Student: The target is a VapC family toxin from a bacterial type II toxin-antitoxin system.

Target sequence: MKLLLDTHVFLWAMEGGGRLRPAAIELITDSSNDLFLSVISVWEIGIKTAIGKLRAPGDIEGGMRALGAAPVAMELPHALQAARLPLHHRDPFDRLIVAQAIVEQMPLVTRDHVLASYGVSIIAA

Starting nanobody, numbered sequentially: QVQLVESGGALVQPGGSLRLSCAASGFISDFKLIRWYRQAPGKEREWVAGMLVSEDYTSYEDSVKGRFTISRDDARNTVYLQMNSLKPEDTAVYYCNVAKRREYWGQGTQVTVSS

Structure prediction before any mutation:
Amino acid sequence: MKLLLDTHVFLWAMEGGGRLRPAAIELITDSSNDLFLSVISVWEIGIKTAIGKLRAPGDIEGGMRALGAAPVAMELPHALQAARLPLHHRDPFDRLIVAQAIVEQMPLVTRDHVLASYGVSIIAA
Amino acid sequence: QVQLVESGGALVQPGGSLRLSCAASGFISDFKLIRWYRQAPGKEREWVAGMLVSEDYTSYEDSVKGRFTISRDDARNTVYLQMNSLKPEDTAVYYCNVAKRREYWGQGTQVTVSS
């Protein structure tokens, strides 16, 4: 199964999964699943860390390799989809990540159950 | 089935050091996640340190950063937790945990930091 990790789920997995539910640990450690991280999440980490709103490990690319998370590039269909989303959620990073999950037809692994209102498949973290 | 046995827990004075070991019945290199947890009396079990095995990518809970180091020895199928500059608040039962689809837990080893 192809799984798109939201930004916080990725960061928690890099911390060894201590904040993740056992079901999420099972999914991210099952070699039959392919893990993905949006490049928007990488940018979100960089911006929010720089302004003091997020604490993250220093080697994000190394963490992606270690976790086996492949990047999802930003493409025009993702931007168009994000622009069409209803304003249920105002965080521009989350809107783009949800848009990517919709366009790429990937379940989104997240703790934010409100995102299901966009019609994206949600897996609880 | 993987069995984990922790050892090395002891009574130690503040500022002291201990090294915990976690011997595995299987190959440590087969797991994706290796972790140490601790549980103080009357508290919930909390994560202390973790390693993503494929790159030896380590991470630590804020209160132990710079004092604790997770490591492994694949030849001995053993995980270590080196604990330096120990404080009374580090007093807990320490548990080893590994995960690949399923989680496996050790029985724990007691660490007591007291004058």

Tutor: Every structure and effect here is a computed prediction, and none has been confirmed by experiment.

Student: Is the Leu33Arg/Leu52Tyr/Ser59Glu design predicted to bind more tightly than the starting nanobody?

Tutor: No, far less tightly. In the parent sequence, Leu33 rests on target Gly16, Ile25 and Thr29, Leu52 on target Ala66 and Leu67, and Ser59 hydrogen-bonds to the target's Met14 backbone. The design has no reliable pose, so the substitutions cannot be judged separately.

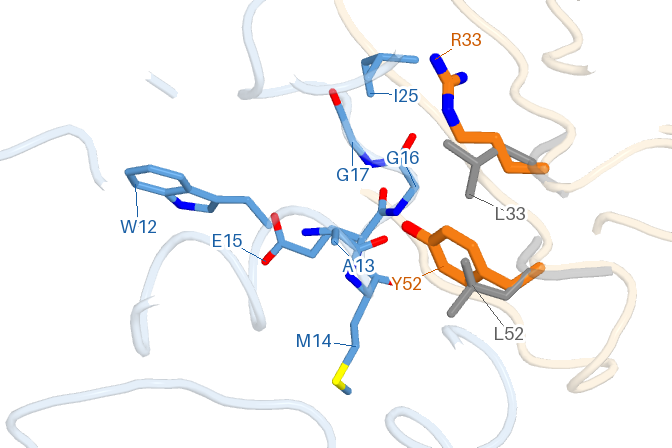
Leu52Tyr and Leu33Arg overlaid on the earlier pose near target Met14, Gly16 and Ile25, with old side chains gray, new ones orange and target residues blue. Each close-up shows one of several predicted models, with close polar atoms joined by dashes; the description keeps to bonds found in a majority of the models.

Student: Does Ala99Asn leave predicted binding unchanged?

Tutor: No, it drops sharply. Ala99 in CDR3 only grazes target Ile25 and Thr29, and with asparagine the nanobody cannot be placed confidently. A polar amide may be poorly accommodated beside that largely nonpolar surface.

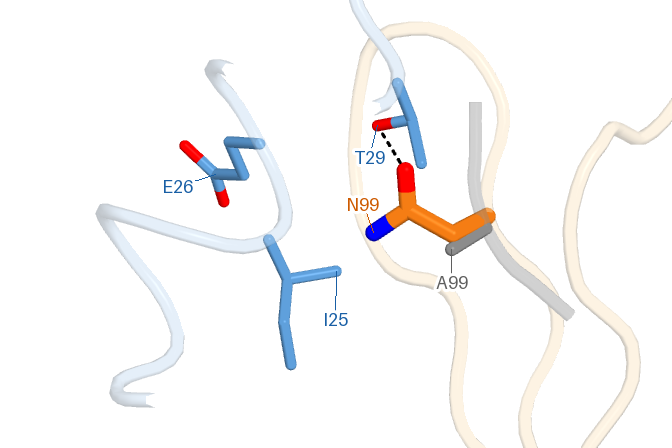
Ala99Asn beside target Ile25, Glu26 and Thr29.

Student: Is Tyr57Phe/Glu103Asp bad news for binding?

Tutor: Yes, predicted binding suffers badly. In CDR2, Phe57 still covers target Met14, Gly62, Gly63 and Ala66, but lacks the hydroxyl that bonded to the target's Asp59 backbone. In CDR3, the shorter Asp103 hardly reaches target Ile25, where Glu103 packed. Either loss could matter.

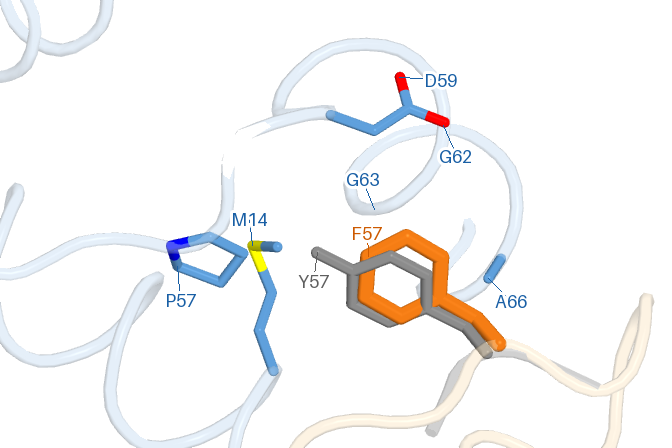
Tyr57Phe with target Met14, Asp59, Gly62, Gly63 and Ala66.

Student: How does Leu33Arg alone change affinity?

Tutor: It is predicted to lower it greatly, leaving no dependable pose. This CDR1 leucine lies against target Gly16, Ile25 and Thr29, which probably offer a long, charged side chain little compensation for burial. This substitution could by itself account for the first design's result.

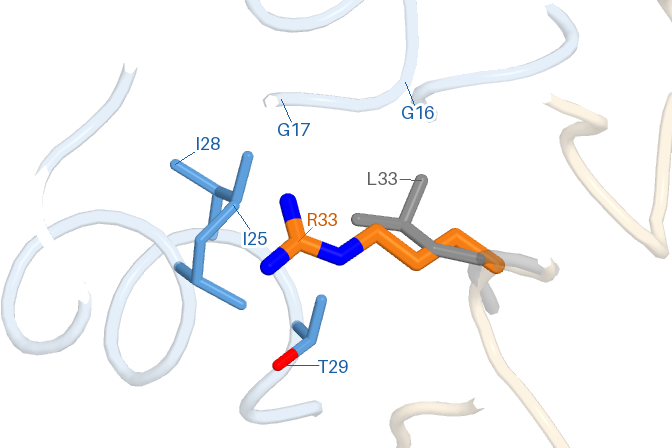
Leu33Arg overlaid on the earlier pose near target Gly16, Ile25 and Thr29.

Student: Is Glu55Asp/Glu103Leu expected to bind more tightly than the parent sequence?

Tutor: No, much less tightly. Asp55 keeps the contact with target Ala66, and Leu103 adds target Glu26 to Ile25. Elsewhere, however, binder Trp47 and Ser59 lose their hydrogen bonds to the backbone of target Glu15 and Met14, and Tyr57 leaves target Gly63. The cost may lie in that wider loosening.

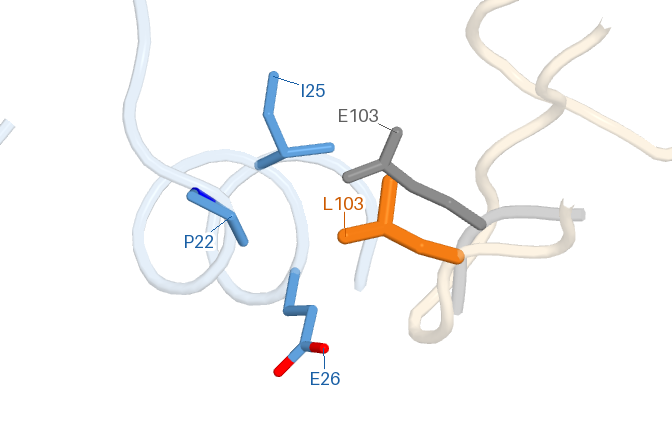
Glu103Leu near target Pro22, Ile25 and Glu26.

Student: Does Leu52Trp leave binding unchanged?

Tutor: No, predicted binding goes up, and this becomes the parent sequence. Leucine reached only target Ala66 and Leu67. Tryptophan also contacts target Ala13, Met14, Ile28 and Thr29, and hydrogen-bonds to the Ala13 backbone. Filling that hydrophobic site with a broad ring and a donor NH apparently outweighs binder Lys32 losing its bonds to the backbone of target Ile28 and Leu67.

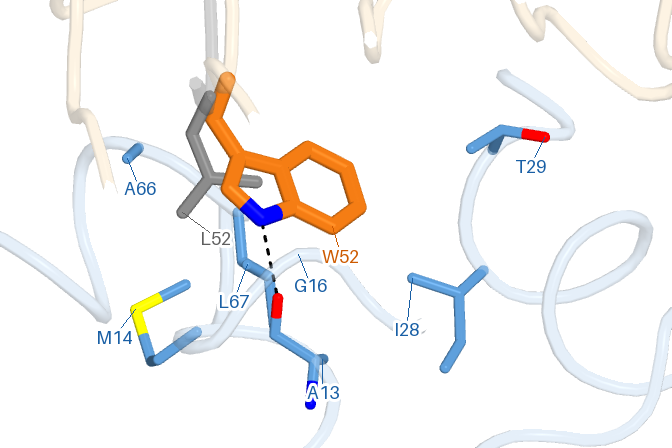
Leu52Trp among target Ala13, Met14, Ile28, Thr29, Ala66 and Leu67.

Student: Is Arg101Asp/Glu103Asp bad news?

Tutor: Yes, the predicted loss is large. Arg101 hydrogen-bonded through its backbone to target Thr29 and lay against target Asp30, while Glu103 packed on target Ile25. Both aspartates merely brush target Glu26. The target's acidic Glu26 and Asp30 plausibly repel this more negative CDR3.

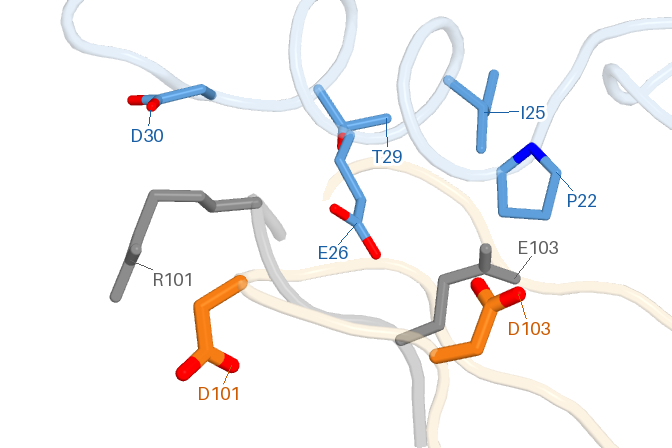
Arg101Asp/Glu103Asp near target Ile25, Glu26, Thr29 and Asp30.

Student: What does Asp30Ser/Arg101Gly do to affinity?

Tutor: It is predicted to raise it, so both substitutions carry forward. Binder position 30 has no lasting target contact either way. Gly101 gives up the contact with target Asp30 but keeps the backbone bonds to target Thr29, suggesting that the main chain is what counts here. The contacts do not explain the gain, or which substitution supplies it.

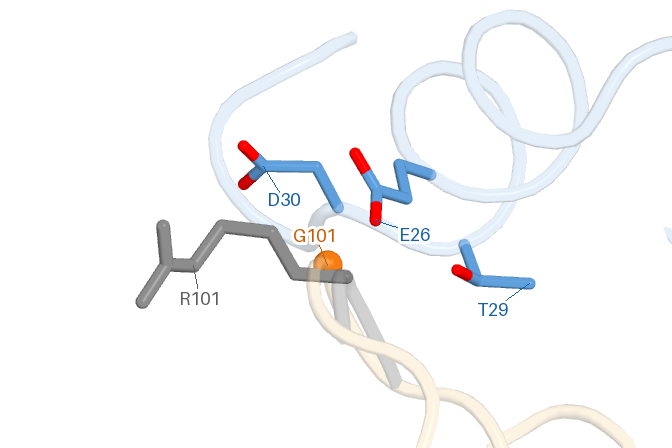
Arg101Gly beside target Glu26, Thr29 and Asp30.

Student: Does Ile34Leu/Ser54Ala/Tyr57Trp bind more tightly than that parent sequence?

Tutor: Yes, more tightly in the prediction, and all three are kept. Trp57 retains tyrosine's packing, extends to target Pro57 and Asp59, and hydrogen-bonds to the target's Met14 backbone. Ala54 packs against target Ala66, replacing serine's hydrogen bond, while position 34 stays off the interface. The larger ring is a plausible contributor, but is not tested alone.

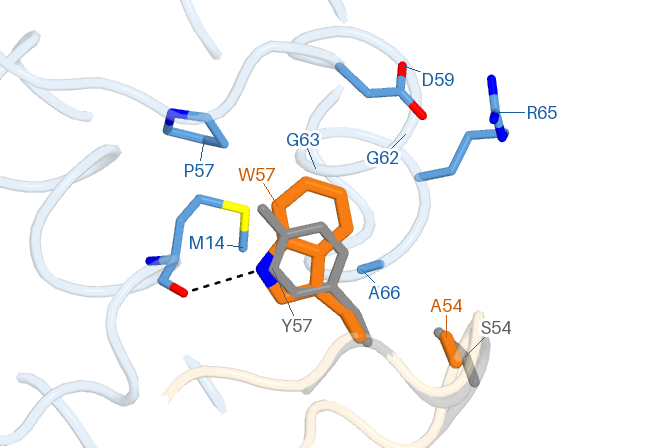
Tyr57Trp and Ser54Ala with target Met14, Pro57, Asp59, Gly63 and Ala66.

Student: Does Lys32Phe/Ala99Tyr leave binding as it is?

Tutor: No, predicted binding falls steeply, and no convincing pose emerges. In the parent sequence, Lys32 touches target Thr29 and Ser31, and Ala99 also touches Thr29. Two aromatic rings may crowd that stretch of the target, though either might be enough.

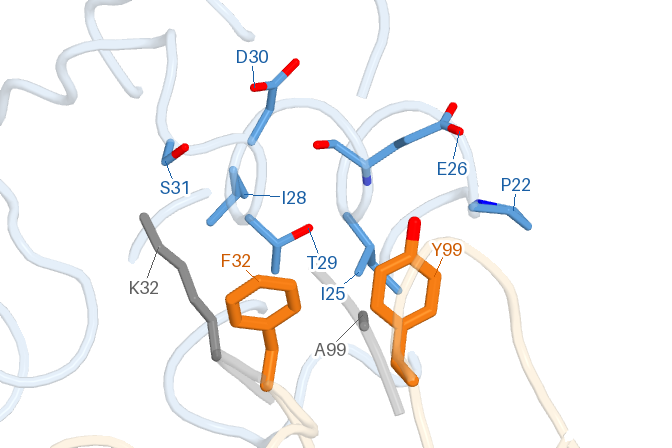
Ala99Tyr and Lys32Phe near target Ile25, Thr29 and Ser31.

Student: Is Lys32Arg/Ser59Tyr/Glu103Thr bad news for binding?

Tutor: Yes, it is predicted to suffer. Arg32 trades contact with target Ser31 for a hydrogen bond to the target's Leu67 backbone. Tyr59 stays against target Glu15 but loses serine's bond to the target's Gly16 backbone, and Thr103 gives up packing on target Pro22 and Ile25. The losses seem to outweigh the new bond.

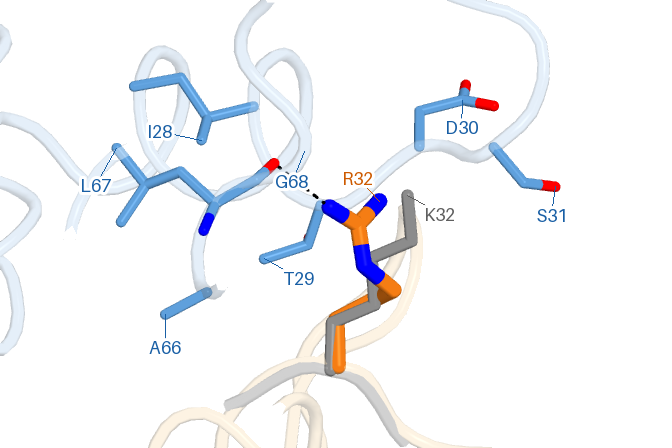
Lys32Arg near target Thr29, Ser31 and Leu67.

Student: How does Ala99Leu change affinity?

Tutor: Predicted affinity stays about the same, so the parent sequence keeps alanine. Leucine reaches beyond target Thr29 to Ile25 and Glu26, but binder Trp52 loses target Met14 and Ile28, perhaps offsetting that. Given asparagine's result in the starting nanobody, polarity may matter more here than a modest increase in size.

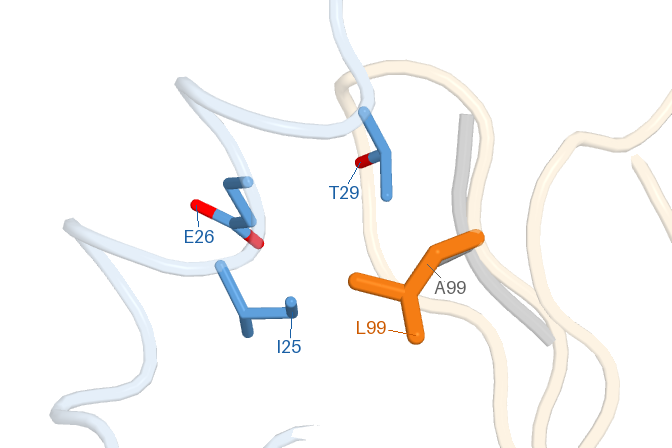
Ala99Leu against target Ile25, Glu26 and Thr29.

Student: Is Lys32Thr/Trp52Gln/Gly101Tyr predicted to bind more tightly than the parent sequence?

Tutor: No, far less tightly, without a trustworthy pose. All three original residues touch target Thr29. Glutamine is unlikely to replace tryptophan's hydrophobic packing, but the other substitutions could contribute too.

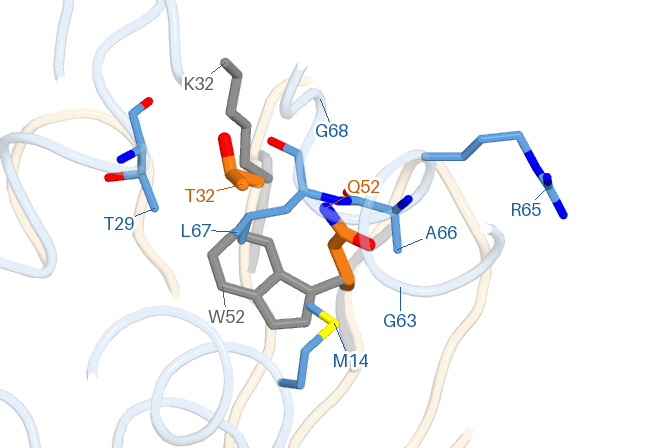
Trp52Gln and Lys32Thr overlaid on the earlier pose near target Met14, Thr29, Ala66 and Leu67.

Student: Does Lys32Asn/Ser59Tyr leave binding unchanged?

Tutor: No, it is predicted to go down a long way. Asn32 keeps target Thr29 but loses Ser31, and Tyr59 again lacks the bond to target Gly16. Both Tyr59 designs fall behind, hinting that serine's small hydroxyl suits this spot, although both also replace Lys32.

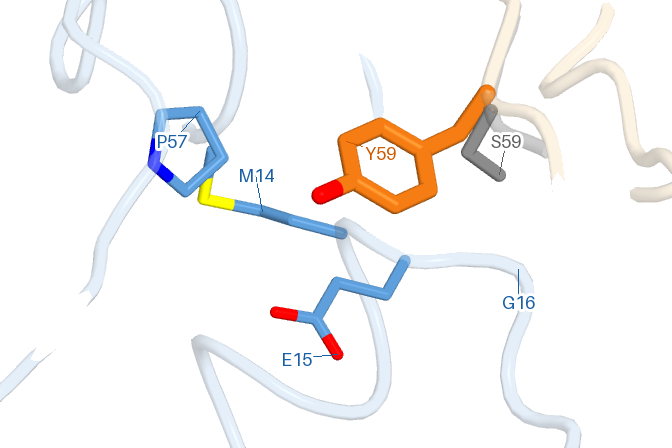
Ser59Tyr beside target Met14, Glu15 and Gly16.

Student: Is Trp52Val/Lys100Asn/Glu103Met bad news?

Tutor: Yes, predicted binding is much weaker. Val52 reaches only target Ala66 and Leu67, losing tryptophan's wider packing and its bond to target Ala13. Binder Trp57 also loses its bond to target Met14. Position 100 remains peripheral, and Met103 preserves packing on target Pro22 and Ile25, so an underfilled site at 52 is the likeliest cause.

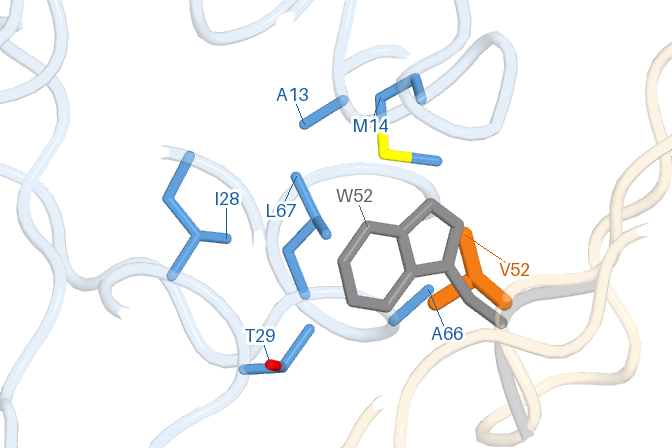
Trp52Val with target Ala13, Met14, Ile28, Ala66 and Leu67.

Student: What does Leu33Ile do to affinity?

Tutor: It leaves predicted affinity roughly unchanged and is not carried forward. Isoleucine leans on target Gly16, whereas leucine in this parent sequence leans on target Ile25. Similar size and hydrophobicity probably make them interchangeable.

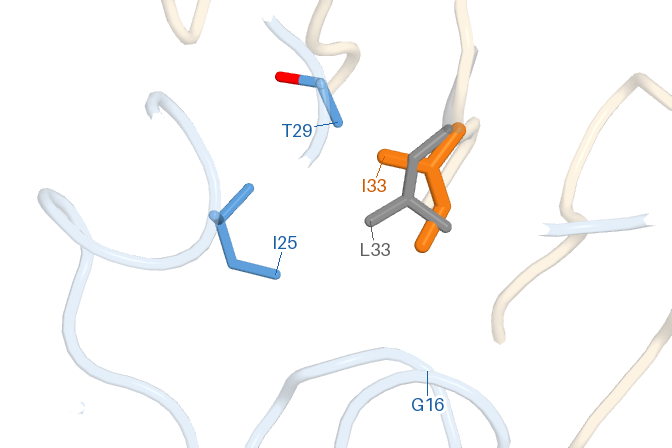
Leu33Ile near target Gly16, Ile25 and Thr29.

Student: Does Gly101His/Glu103Arg bind more tightly than the parent sequence?

Tutor: No, it is modelled as binding far less tightly. Arginine might seem a better neighbor for target Glu26 than glutamate, yet neither new residue holds any steady target contact. The backbone bonds to target Thr29 and the packing on target Pro22 and Ile25 disappear, suggesting that this part of CDR3 pulls away.

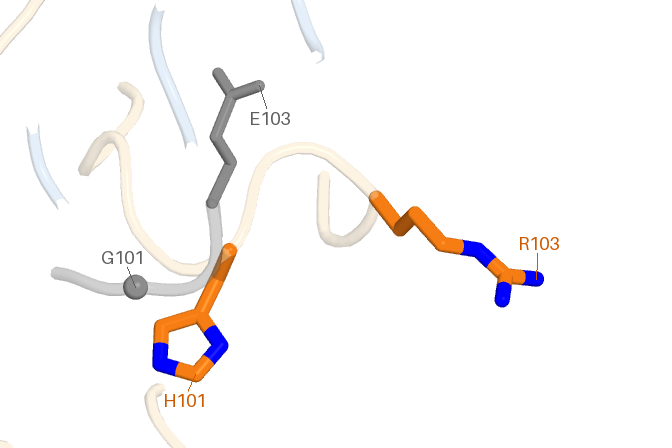
Glu103Arg and Gly101His with the old binder overlaid on the new pose, and no target residue close enough to draw.

Student: Does Arg35Tyr/Ser59Ala/Gly101Tyr leave binding unchanged?

Tutor: No, there is a large predicted drop. Arg35 hydrogen-bonded to the backbone of target Gly16 and Gly17, which Tyr35 only skims. Ala59 has no hydroxyl for target Gly16, and Tyr101 loses hold of target Thr29. Each position gives up hydrogen bonding, so the cost may be shared.

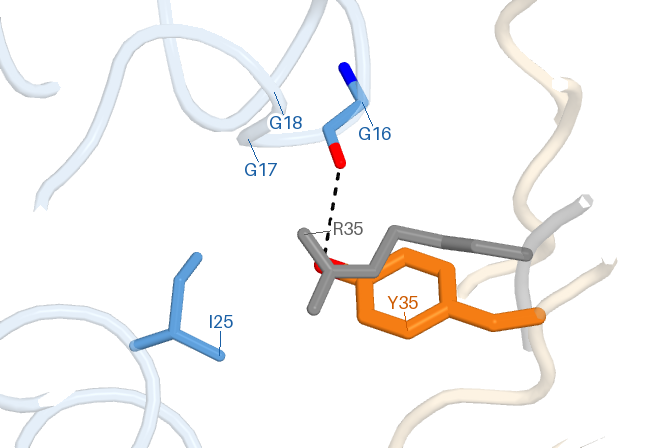
Arg35Tyr near target Gly16, Gly17, Gly18 and Ile25.

Student: Is Leu33Arg bad news in the present parent sequence?

Tutor: Yes, predicted binding again suffers greatly, with no reliable pose. Leucine's contact with target Ile25 looks modest, but the accumulated substitutions apparently do not make that spot hospitable to arginine.

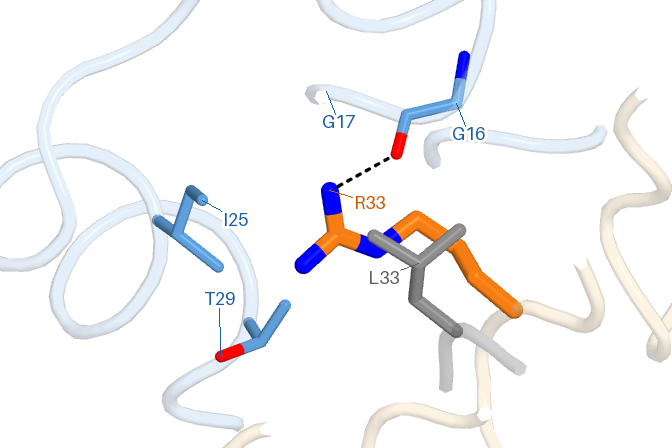
Leu33Arg near target Gly16, Gly17, Ile25 and Thr29.

Student: Which design comes out best overall?

Tutor: The one carrying Asp30Ser/Ile34Leu/Leu52Trp/Ser54Ala/Tyr57Trp/Arg101Gly. It is predicted to bind far better than the starting nanobody, with a confidently modelled interface.

Final sequence: QVQLVESGGALVQPGGSLRLSCAASGFISSFKLLRWYRQAPGKEREWVAGMWVAEDWTSYEDSVKGRFTISRDDARNTVYLQMNSLKPEDTAVYYCNVAKGREYWGQGTQVTVSS

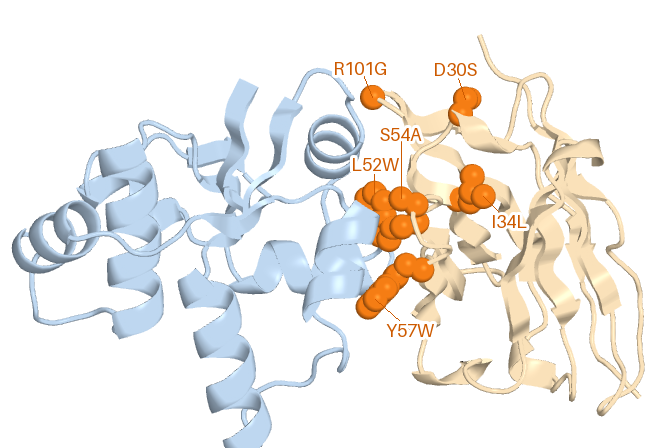
The whole final complex, with the target pale blue, the binder pale orange and side chains that differ from the start as orange spheres.

Student: So what does this target want from a binder?

Tutor: The predictions favor large aromatic side chains in CDR2 that also donate hydrogen bonds to the target's backbone. The clearest case is Trp52, between target Ala13, Ile28 and Leu67. Trp57, over target Met14, Gly62 and Gly63, fits the same pattern, though its gain comes with other substitutions.

Around these, they favor leucine or isoleucine at binder position 33, alanine or leucine at 99, and a residue at 101, such as glycine, that preserves the backbone bonds to target Thr29. They also support keeping Arg35 and Ser59 bonded to the target's glycine-rich loop, Lys32 beside target Thr29 and Ser31, and Glu103 against target Pro22 and Ile25.

Most clearly, they disfavor arginine at 33 and asparagine at 99. On the less certain evidence of combined substitutions, they also disfavor a small or polar residue at 52, tyrosine at 59, rings at 101, and aspartates in CDR3 facing target Glu26 and Asp30.